# Editing a nanobody against an ABC transporter ATPase subunit

A glycine in a short loop between two strands is this site's most distinctive residue, offering bare backbone beside a patch of aliphatic side chains. The target is the ATPase subunit of a Thermoproteaceae ABC nitrate/sulfonate/bicarbonate family transporter, possibly just one domain of it.

Target: MGQRSLVMPLDSRLTDVIGLIDTILNDFGGKADIYAVAQHMDADLDDIIPNLNAAIYLGFLKVINGDVVVTELGIKFLNSKIPERRRMLRELISNIEPFKTAIEIGKDEPFPLEKLIMALVNKGYSEFKAPGIRDLLTILLSEWGAYAGLIKKRGNEYIVT

Starting nanobody: EVQLVESGGGLVQPGGSLRLSCAASGFSIITSSMGWFRQAPGQEREFVAAISWSGGSTDYSDSAEGRFTISRDNAKNTVYLQMNSLKPEDTGVYFCARLYQTGGGLLVLVWGQGTQVTVSS

Folding the sequences together gives this model.
């Protein structure tokens, strides 16, 4: 088996990721005990963890001696205007699944969602066999991929832009 | 009301031994990796030891390797740190921790209250 790429947590939401890094930076001074952050947001840790992992994979958060810390990249992202945020996200997600495989299969032609799922499963990413995966991927592609200007939906197919 | 409460700290001579205990409440440690961190005055907290949820894997800082042993007793919901051959440099507050492995490092989900260890002649 080849080396496994990072997989965007399938239940992460872009707005929740932004809210999490903003909270850590502006309400906790940029470094925080994640349990304290969860209590502050009136949220269970289980609800925060997918967005935390997404923020780590994007390089907006890191872990230092057990605490979460907003990175220089995270600060830059929060301080950026919308067009720059979109460009930053495009670069950052292009190497994270499912976007990496979407780019590969969509390089020269549009593709249906089923082609993306099959390609990911054939690469050994069994999380894409899960019940409800079509709905999760639709949201992930339409939220993250569209925001980043990376993927557009046209009818029943996706276009890499 | 998730808590980790450490005990067993105190004053000890160089070369001595201490056994720290960490009692967990509000959750079961059987599904969690657990660890110990320490903090000397004026220093940041630093990793000391970790033990996997299964108990099959342990990890130690360079300074702890060979002298400290982490263990767990799931029936008592308790984690231990046996500290031997103690040195003045081991002085600090020792924190038990509930751990979560991320792709970016070892995150602490729950910090303990801390117990003071002082190594002095």
């Amino acid at each position: 088996m080849g080396q496994r790429s990072l997989v965007m947590p399938l239940d992460s939401r872009l707005t929740d990721v932004i809210g999490l890094i903003d909270t850590i930076l502006n309400d906790f001074g940029g470094k925080a005990d994640i349990y304290a952050v969860a209590q502050h947001m009136d949220a269970d840790l289980d609800d925060i963890i997918p967005n935390l992992n997404a923020a780590i994979y994007l390089g907006f958060l890191k872990v230092i001696n057990g605490d979460v810390v907003v990175t220089e990249l995270g600060i830059k992202f929060l301080n950026s205007k919308i067009p720059e945020r979109r460009r930053m996200l495009r670069e950052l997600i292009s190497n994270i699944e499912p976007f990496k495989t979407a780019i590969e299969i969509g390089k020269d032609e549009p593709f249906p969602l089923e082609k993306l799922i099959m390609a990911l499963v054939n690469k050994g990413y069994s999380e894409f066999k899960a019940p409800g995966i079509r709905d999760l991927l639709t949201i992930l592609l339409s939220e993250w991929g569209a925001y980043a200007g990376l993927i557009k939906k046209r009818g029943n197919e996706y276009i890499v832009t | 009301e998730v808590q980790l409460v450490e005990s067993g700290g105190g004053l000890v001579q160089p070369g001595g031994s201490l056994r720290l205990s960490c009692a967990a409440s509000g959750f079961s440690i059987i599904t969690s990796s657990m660890g110990w961190f320490r903090q000397a005055p004026g220093q940041e907290r630093e990793f000391v030891a970790a033990i996997s949820w299964s108990g099959g894997s342990t990890d130690y800082s360079d300074s702890a390797e060979g002298r400290f042993t982490i263990s767990r007793d799931n029936a008592k919901n308790t984690v231990y740190l046996q500290m031997n051959s103690l040195k003045p440099e081991d002085t600090g507050v020792y924190f038990c921790a509930r751990l979560y492995q991320t792709g970016g490092g070892l995150l602490v989900l729950v910090w303990g209250q801390g117990t003071q260890v002082t190594v002095s002649s």

Binding outcomes here are computed from predicted structures; nothing is measured. Numbering is sequential along each chain, with no antibody scheme.

Initially, the binder's Val108 hydrogen-bonds backbone to backbone with that glycine, target Gly66. Also in CDR3, Tyr100 meets target Ile49 and Asn53, Thr102 rests on target Ile56, and Leu107 lies against target Ile34 and Val63. Each variant modifies the running best, and its edits carry forward only if it comes out ahead.

## T102R and L109I

With these two CDR3 edits, computed binding goes down. Thr102 originally leans on target Ile56, while Leu109 grazes target Ile34, Tyr35, Leu45 and Ile49. A long, charged arginine may suit that greasy neighbor poorly, but the variant cannot be placed reliably and neither edit is isolated.

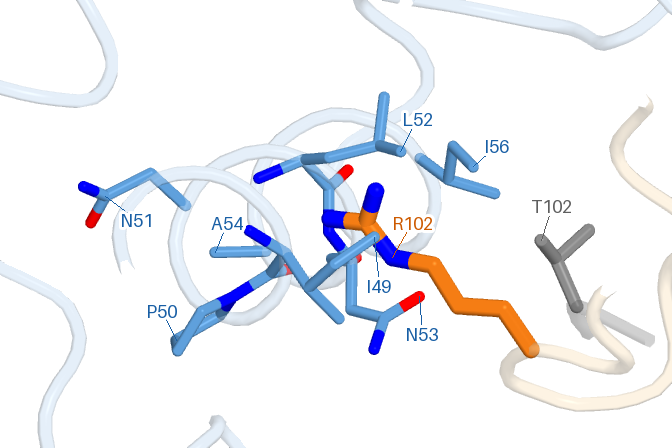
T102R overlaid on the earlier pose, with the old side chain gray, the new one orange, and target residues including Asn53 and Ile56 blue. The close-ups each come from a single predicted structure, whose polar contacts are dashed; only those that persist from model to model count as bonds in the text.

## V108S

V108S comes out ahead in the prediction and becomes the running best. Serine keeps valine's backbone hydrogen bond and packing with target Gly66. Elsewhere, binder Phe47 gains a backbone hydrogen bond to target Asn65, Leu107 reaches target Asp67, and Leu109 settles against target Leu45. A smaller, unbranched residue may let CDR3 seat more closely.

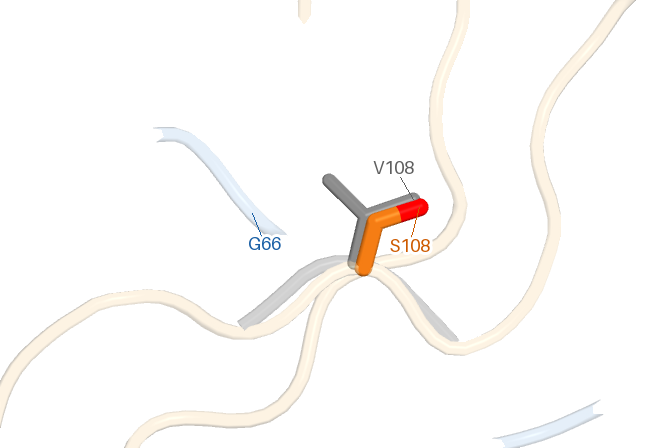
V108S beside target Gly66.

## G105Q and L109Y

The calculation strongly disfavors G105Q with L109Y. In the running best, CDR3's Gly105 only brushes target Val63, and Leu109 contacts target Leu45. The new arrangement is uncertain, though tyrosine could be too bulky for leucine's place.

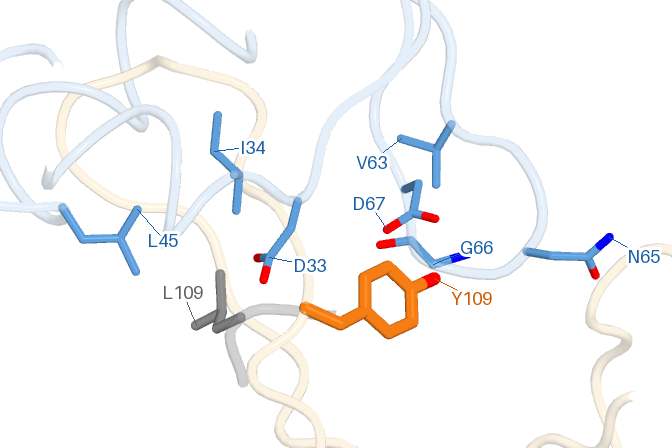
L109Y overlaid on the earlier pose near target Ile34, Leu45 and Gly66.

## G103Y and L109Q

Computed binding drops steeply with G103Y and L109Q, and no dependable pose emerges. Glutamine puts a polar amide where leucine meets target Leu45, while tyrosine replaces a flexible CDR3 glycine that skims target Ile56. Either could be costly.

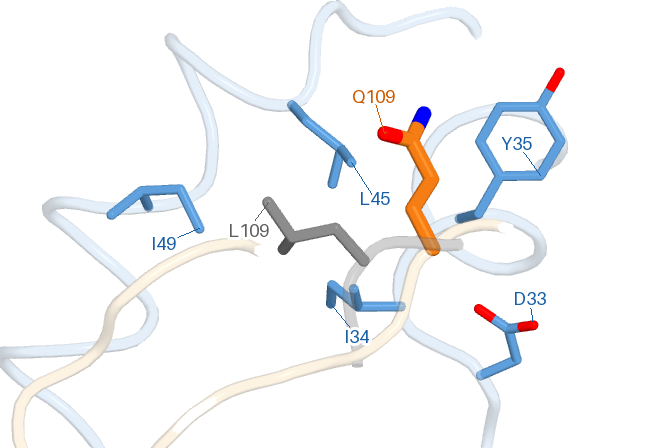
L109Q with target Ile34, Tyr35, Leu45 and Ile49.

## T102V and S108A

The predicted effect of T102V plus S108A is negative. In principle, valine could preserve threonine's contact with target Ile56, and alanine the backbone bond to target Gly66. The variant's placement is unresolved, so the contacts do not explain the loss.

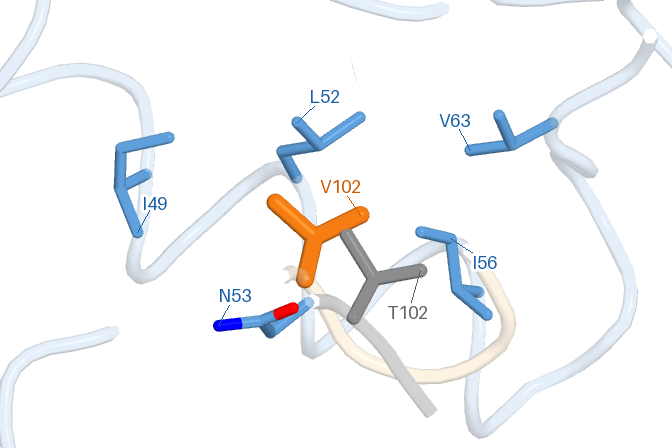
T102V near target Leu52, Asn53 and Ile56.

## I30R and G105Q

I30R with G105Q sends computed binding sharply up, and both edits join the running best. Where glycine hardly reaches the target, Gln105 lies against target Lys62 and Val63 and hydrogen-bonds to the latter's backbone. Binder Thr102 trades its contact with target Ile56 for a hydrogen bond to target Asn53, and binder Phe47 loses its bond to target Asn65.

Position 30, in CDR1, has no consistent target contact before or after. Engaging the strand through Gln105 is therefore the likelier explanation, although the pair is not separated. It also suggests that L109Y was the liability in the earlier G105Q variant.

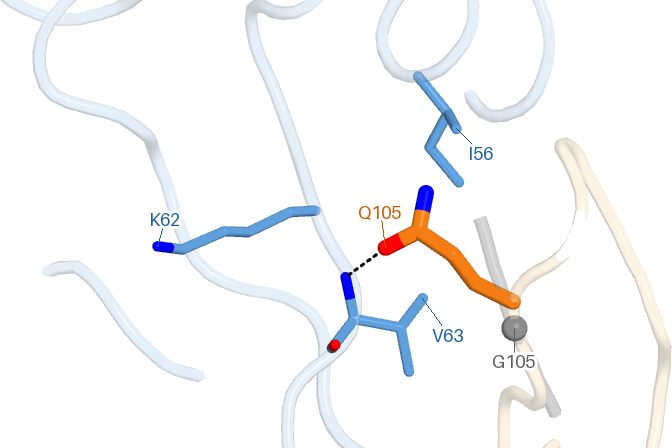
G105Q with target Ile56, Lys62 and Val63.

## T102S and L107W

This pair falls far behind in the prediction. Beforehand, Thr102 bonds to target Asn53, and Leu107 nestles among target Ile34, Val63 and Asp67. Serine retains a hydroxyl, so tryptophan's bulk is the more obvious suspect, but there is no trustworthy pose to check.

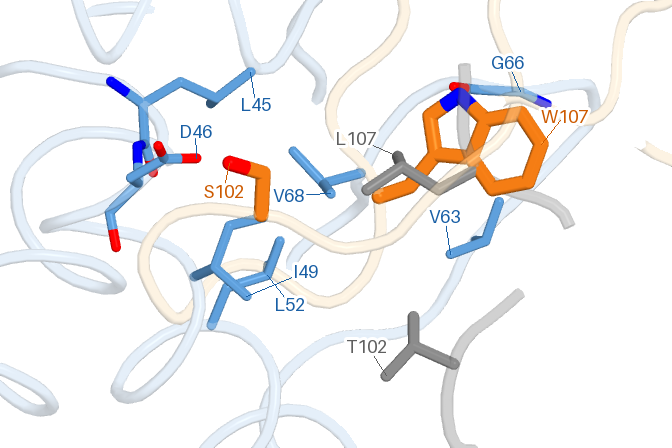
L107W and T102S overlaid on the earlier pose near target Ile49, Leu52 and Val63.

## T102S and L107R

Pairing T102S with L107R has a large negative predicted effect and leaves the binding geometry unsettled. Arginine would bring charge between target Ile34 and Val63, a cost that nearby target Asp67 may not repay. Since T102S appears in both variants, its contribution remains open.

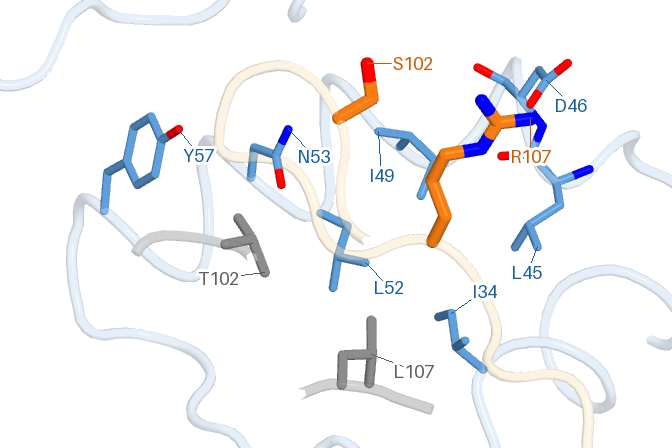
L107R and T102S overlaid on the earlier pose near target Ile34, Leu45 and Asp46.

## T102V and Q105Y

The calculation favors T102V with Q105Y, making this the running best. Val102 gives up threonine's hydrogen bond but presses against target Asn53 and Ile56. Tyr105 loses glutamine's bond to the target backbone, yet keeps contact with target Lys62 and Val63 and adds Ile56.

Both side chains now cover the same target isoleucine, so hydrophobic burial plausibly outweighs the lost bonds. T102V came out behind alongside S108A, so its value may depend on its neighbors, and neither edit earns sole credit.

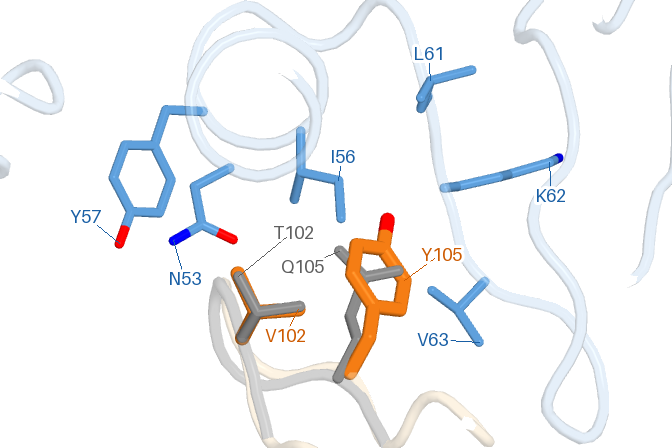
Q105Y and T102V with target Asn53, Ile56, Lys62 and Val63.

## L107D and S108T

L107D with S108T lowers computed binding greatly, with no reliable placement. In the running best, Leu107 touches target Ile34, Val63, Asp67 and Val68, an unpromising mix of grease and negative charge for aspartate. Threonine also restores valine-like branching beside target Gly66, which may contribute.

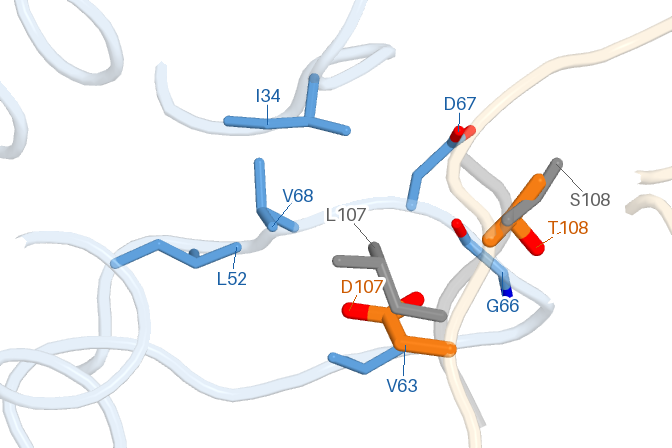
L107D and S108T overlaid on the earlier pose near target Ile34, Gly66 and Asp67.

## L107H

On its own, L107H is heavily disfavored by the calculation, showing that this position matters independently. Histidine's contacts cannot be assigned, but its flat, polar ring is probably a poor substitute for leucine among target Ile34, Val63 and Val68.

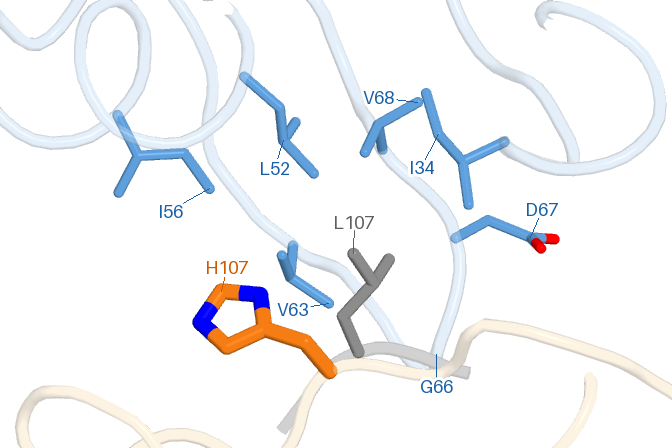
L107H overlaid on the earlier pose near target Ile34, Val63 and Val68.

## L107Y and L109I

The prediction puts L107Y with L109I far behind, without a settled pose. Tyrosine may overfill leucine's space beside target Ile34 and Val63, while isoleucine changes the shape presented to target Leu45. The loss could come from either or both.

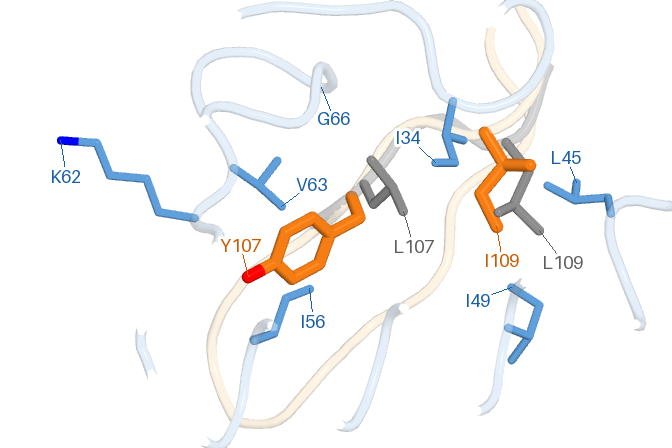
L107Y and L109I overlaid on the earlier pose near target Ile34, Leu45 and Val63.

## V102I and L109A

Computed binding falls a long way with V102I and L109A. Isoleucine adds bulk where valine already meets target Asn53 and Ile56, and alanine is probably too short to reach target Leu45. Both readings are tentative because the new interface is poorly defined.

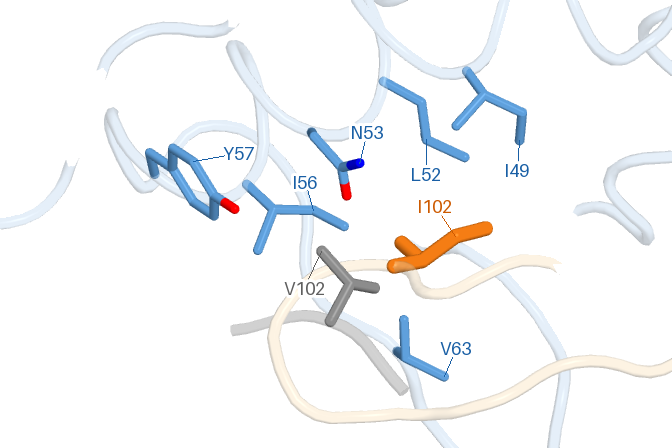
V102I near target Asn53, Ile56 and Tyr57.

## Y100S and V102Y

For Y100S with V102Y, the predicted effect is strongly negative. Tyr100 lies across target Ile49 and Asn53 and hydrogen-bonds to the latter, a reach serine is unlikely to match. A ring replacing Val102 might also crowd the target helix, though no firm pose confirms this.

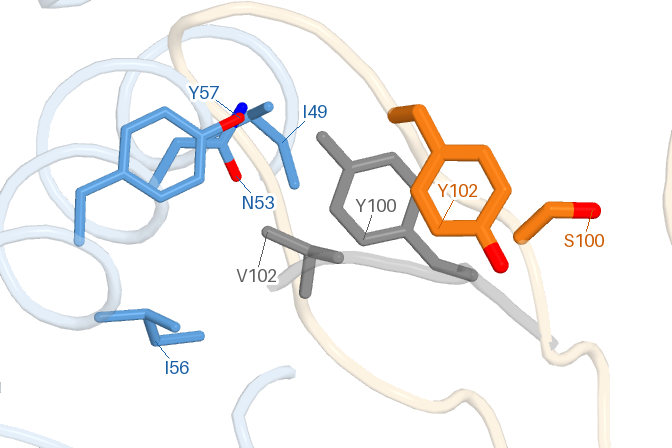
V102Y and Y100S overlaid on the earlier pose near target Ile49, Asn53 and Ile56.

## L109I

L109I alone comes out far behind in the prediction. Isoleucine still contacts target Leu45. The binder's framework even gains a salt bridge from Arg45 to target Asp67 and a backbone hydrogen bond from Phe47 to target Asn65. These contacts do not explain the drop; branching closer to the backbone may fit CDR3 poorly.

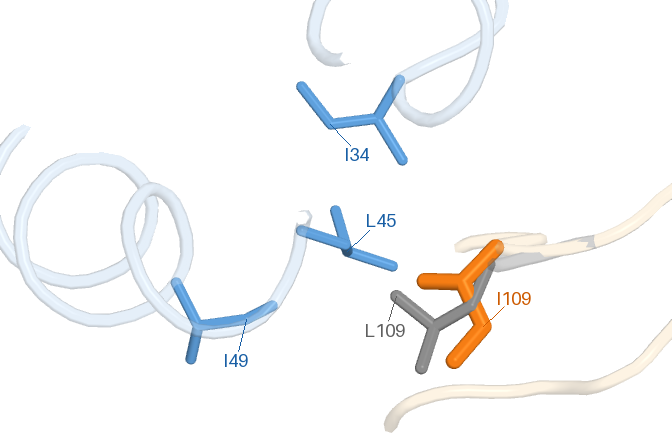
L109I with target Ile34, Leu45 and Ile49.

## Y100I and L107Y

Together, Y100I and L107Y are strongly disfavored by the calculation, and their contacts are uncertain. Isoleucine lacks tyrosine's reach and its hydroxyl for bonding near target Asn53. Tyr107 again brings a large ring to leucine's niche by target Val63, so both edits may cost something.

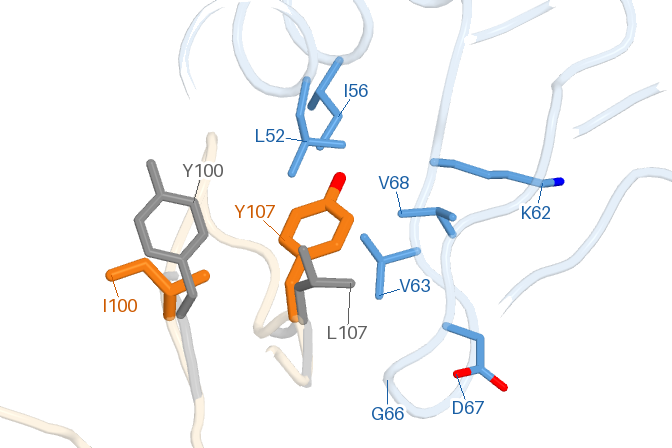
L107Y and Y100I overlaid on the earlier pose near target Leu52, Val63 and Val68.

## Y100R and V102I

Y100R with V102I takes computed binding sharply down and yields no dependable pose. Arginine can donate hydrogen bonds but may not reproduce tyrosine's fit against target Ile49 and Asn53. Ile102 could also crowd valine's spot beside target Ile56.

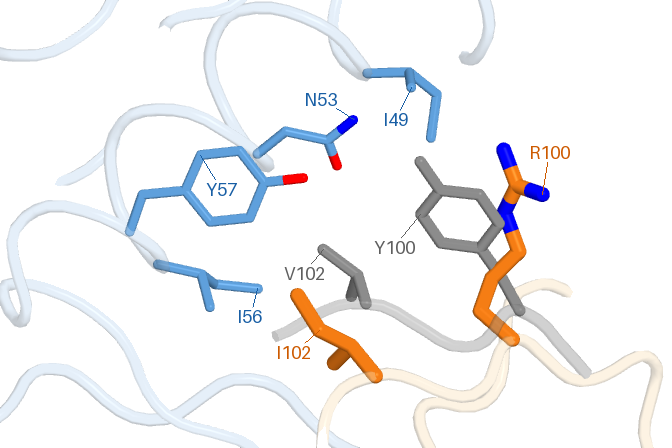
Y100R and V102I overlaid on the earlier pose near target Ile49, Asn53 and Ile56.

## I30R, T102V, G105Y and V108S together

The overall best is the variant made by T102V and Q105Y, which also carries V108S and I30R. It comes out far ahead of the start in the prediction, with a confidently modelled interface.

Its sequence: EVQLVESGGGLVQPGGSLRLSCAASGFSIRTSSMGWFRQAPGQEREFVAAISWSGGSTDYSDSAEGRFTISRDNAKNTVYLQMNSLKPEDTGVYFCARLYQVGGYLLSLVWGQGTQVTVSS

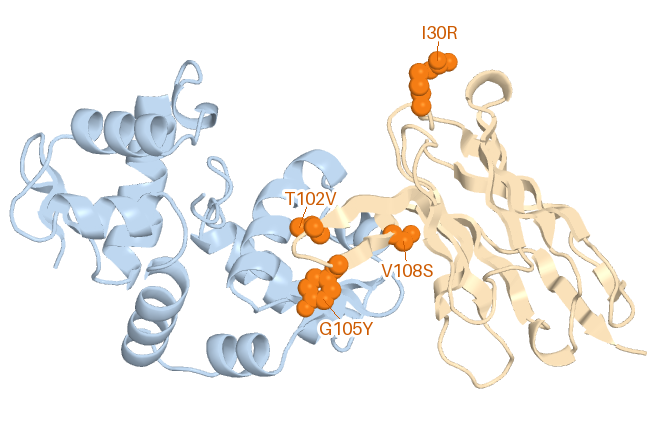
The whole final complex, with the target pale blue, the binder pale orange, and side chains that differ from the start as orange spheres.

The predictions favor a closely fitted, largely hydrophobic CDR3. Leucine is preferred at binder position 107, among target Ile34, Val63 and Val68, and at 109, against target Leu45. Small serine suits 108, where the backbone pairs with target Gly66. Single edits support these choices.

Paired edits, which are less decisive, favor keeping Tyr100 against target Ile49 and Asn53 and combining compact Val102 with aromatic Tyr105 around target Ile56.

The unedited framework completes the modelled interface. Binder Phe37 and Arg45 engage target Asn65, Glu44 forms a salt bridge with target Lys31, and Trp111 rests on target Asp33 and Gly66 while hydrogen-bonding to target Asp67.

The predictions argue against charge or rings at binder position 107, replacing Leu109 even with isoleucine, and, more tentatively, removing Tyr100 or going larger than valine at 102.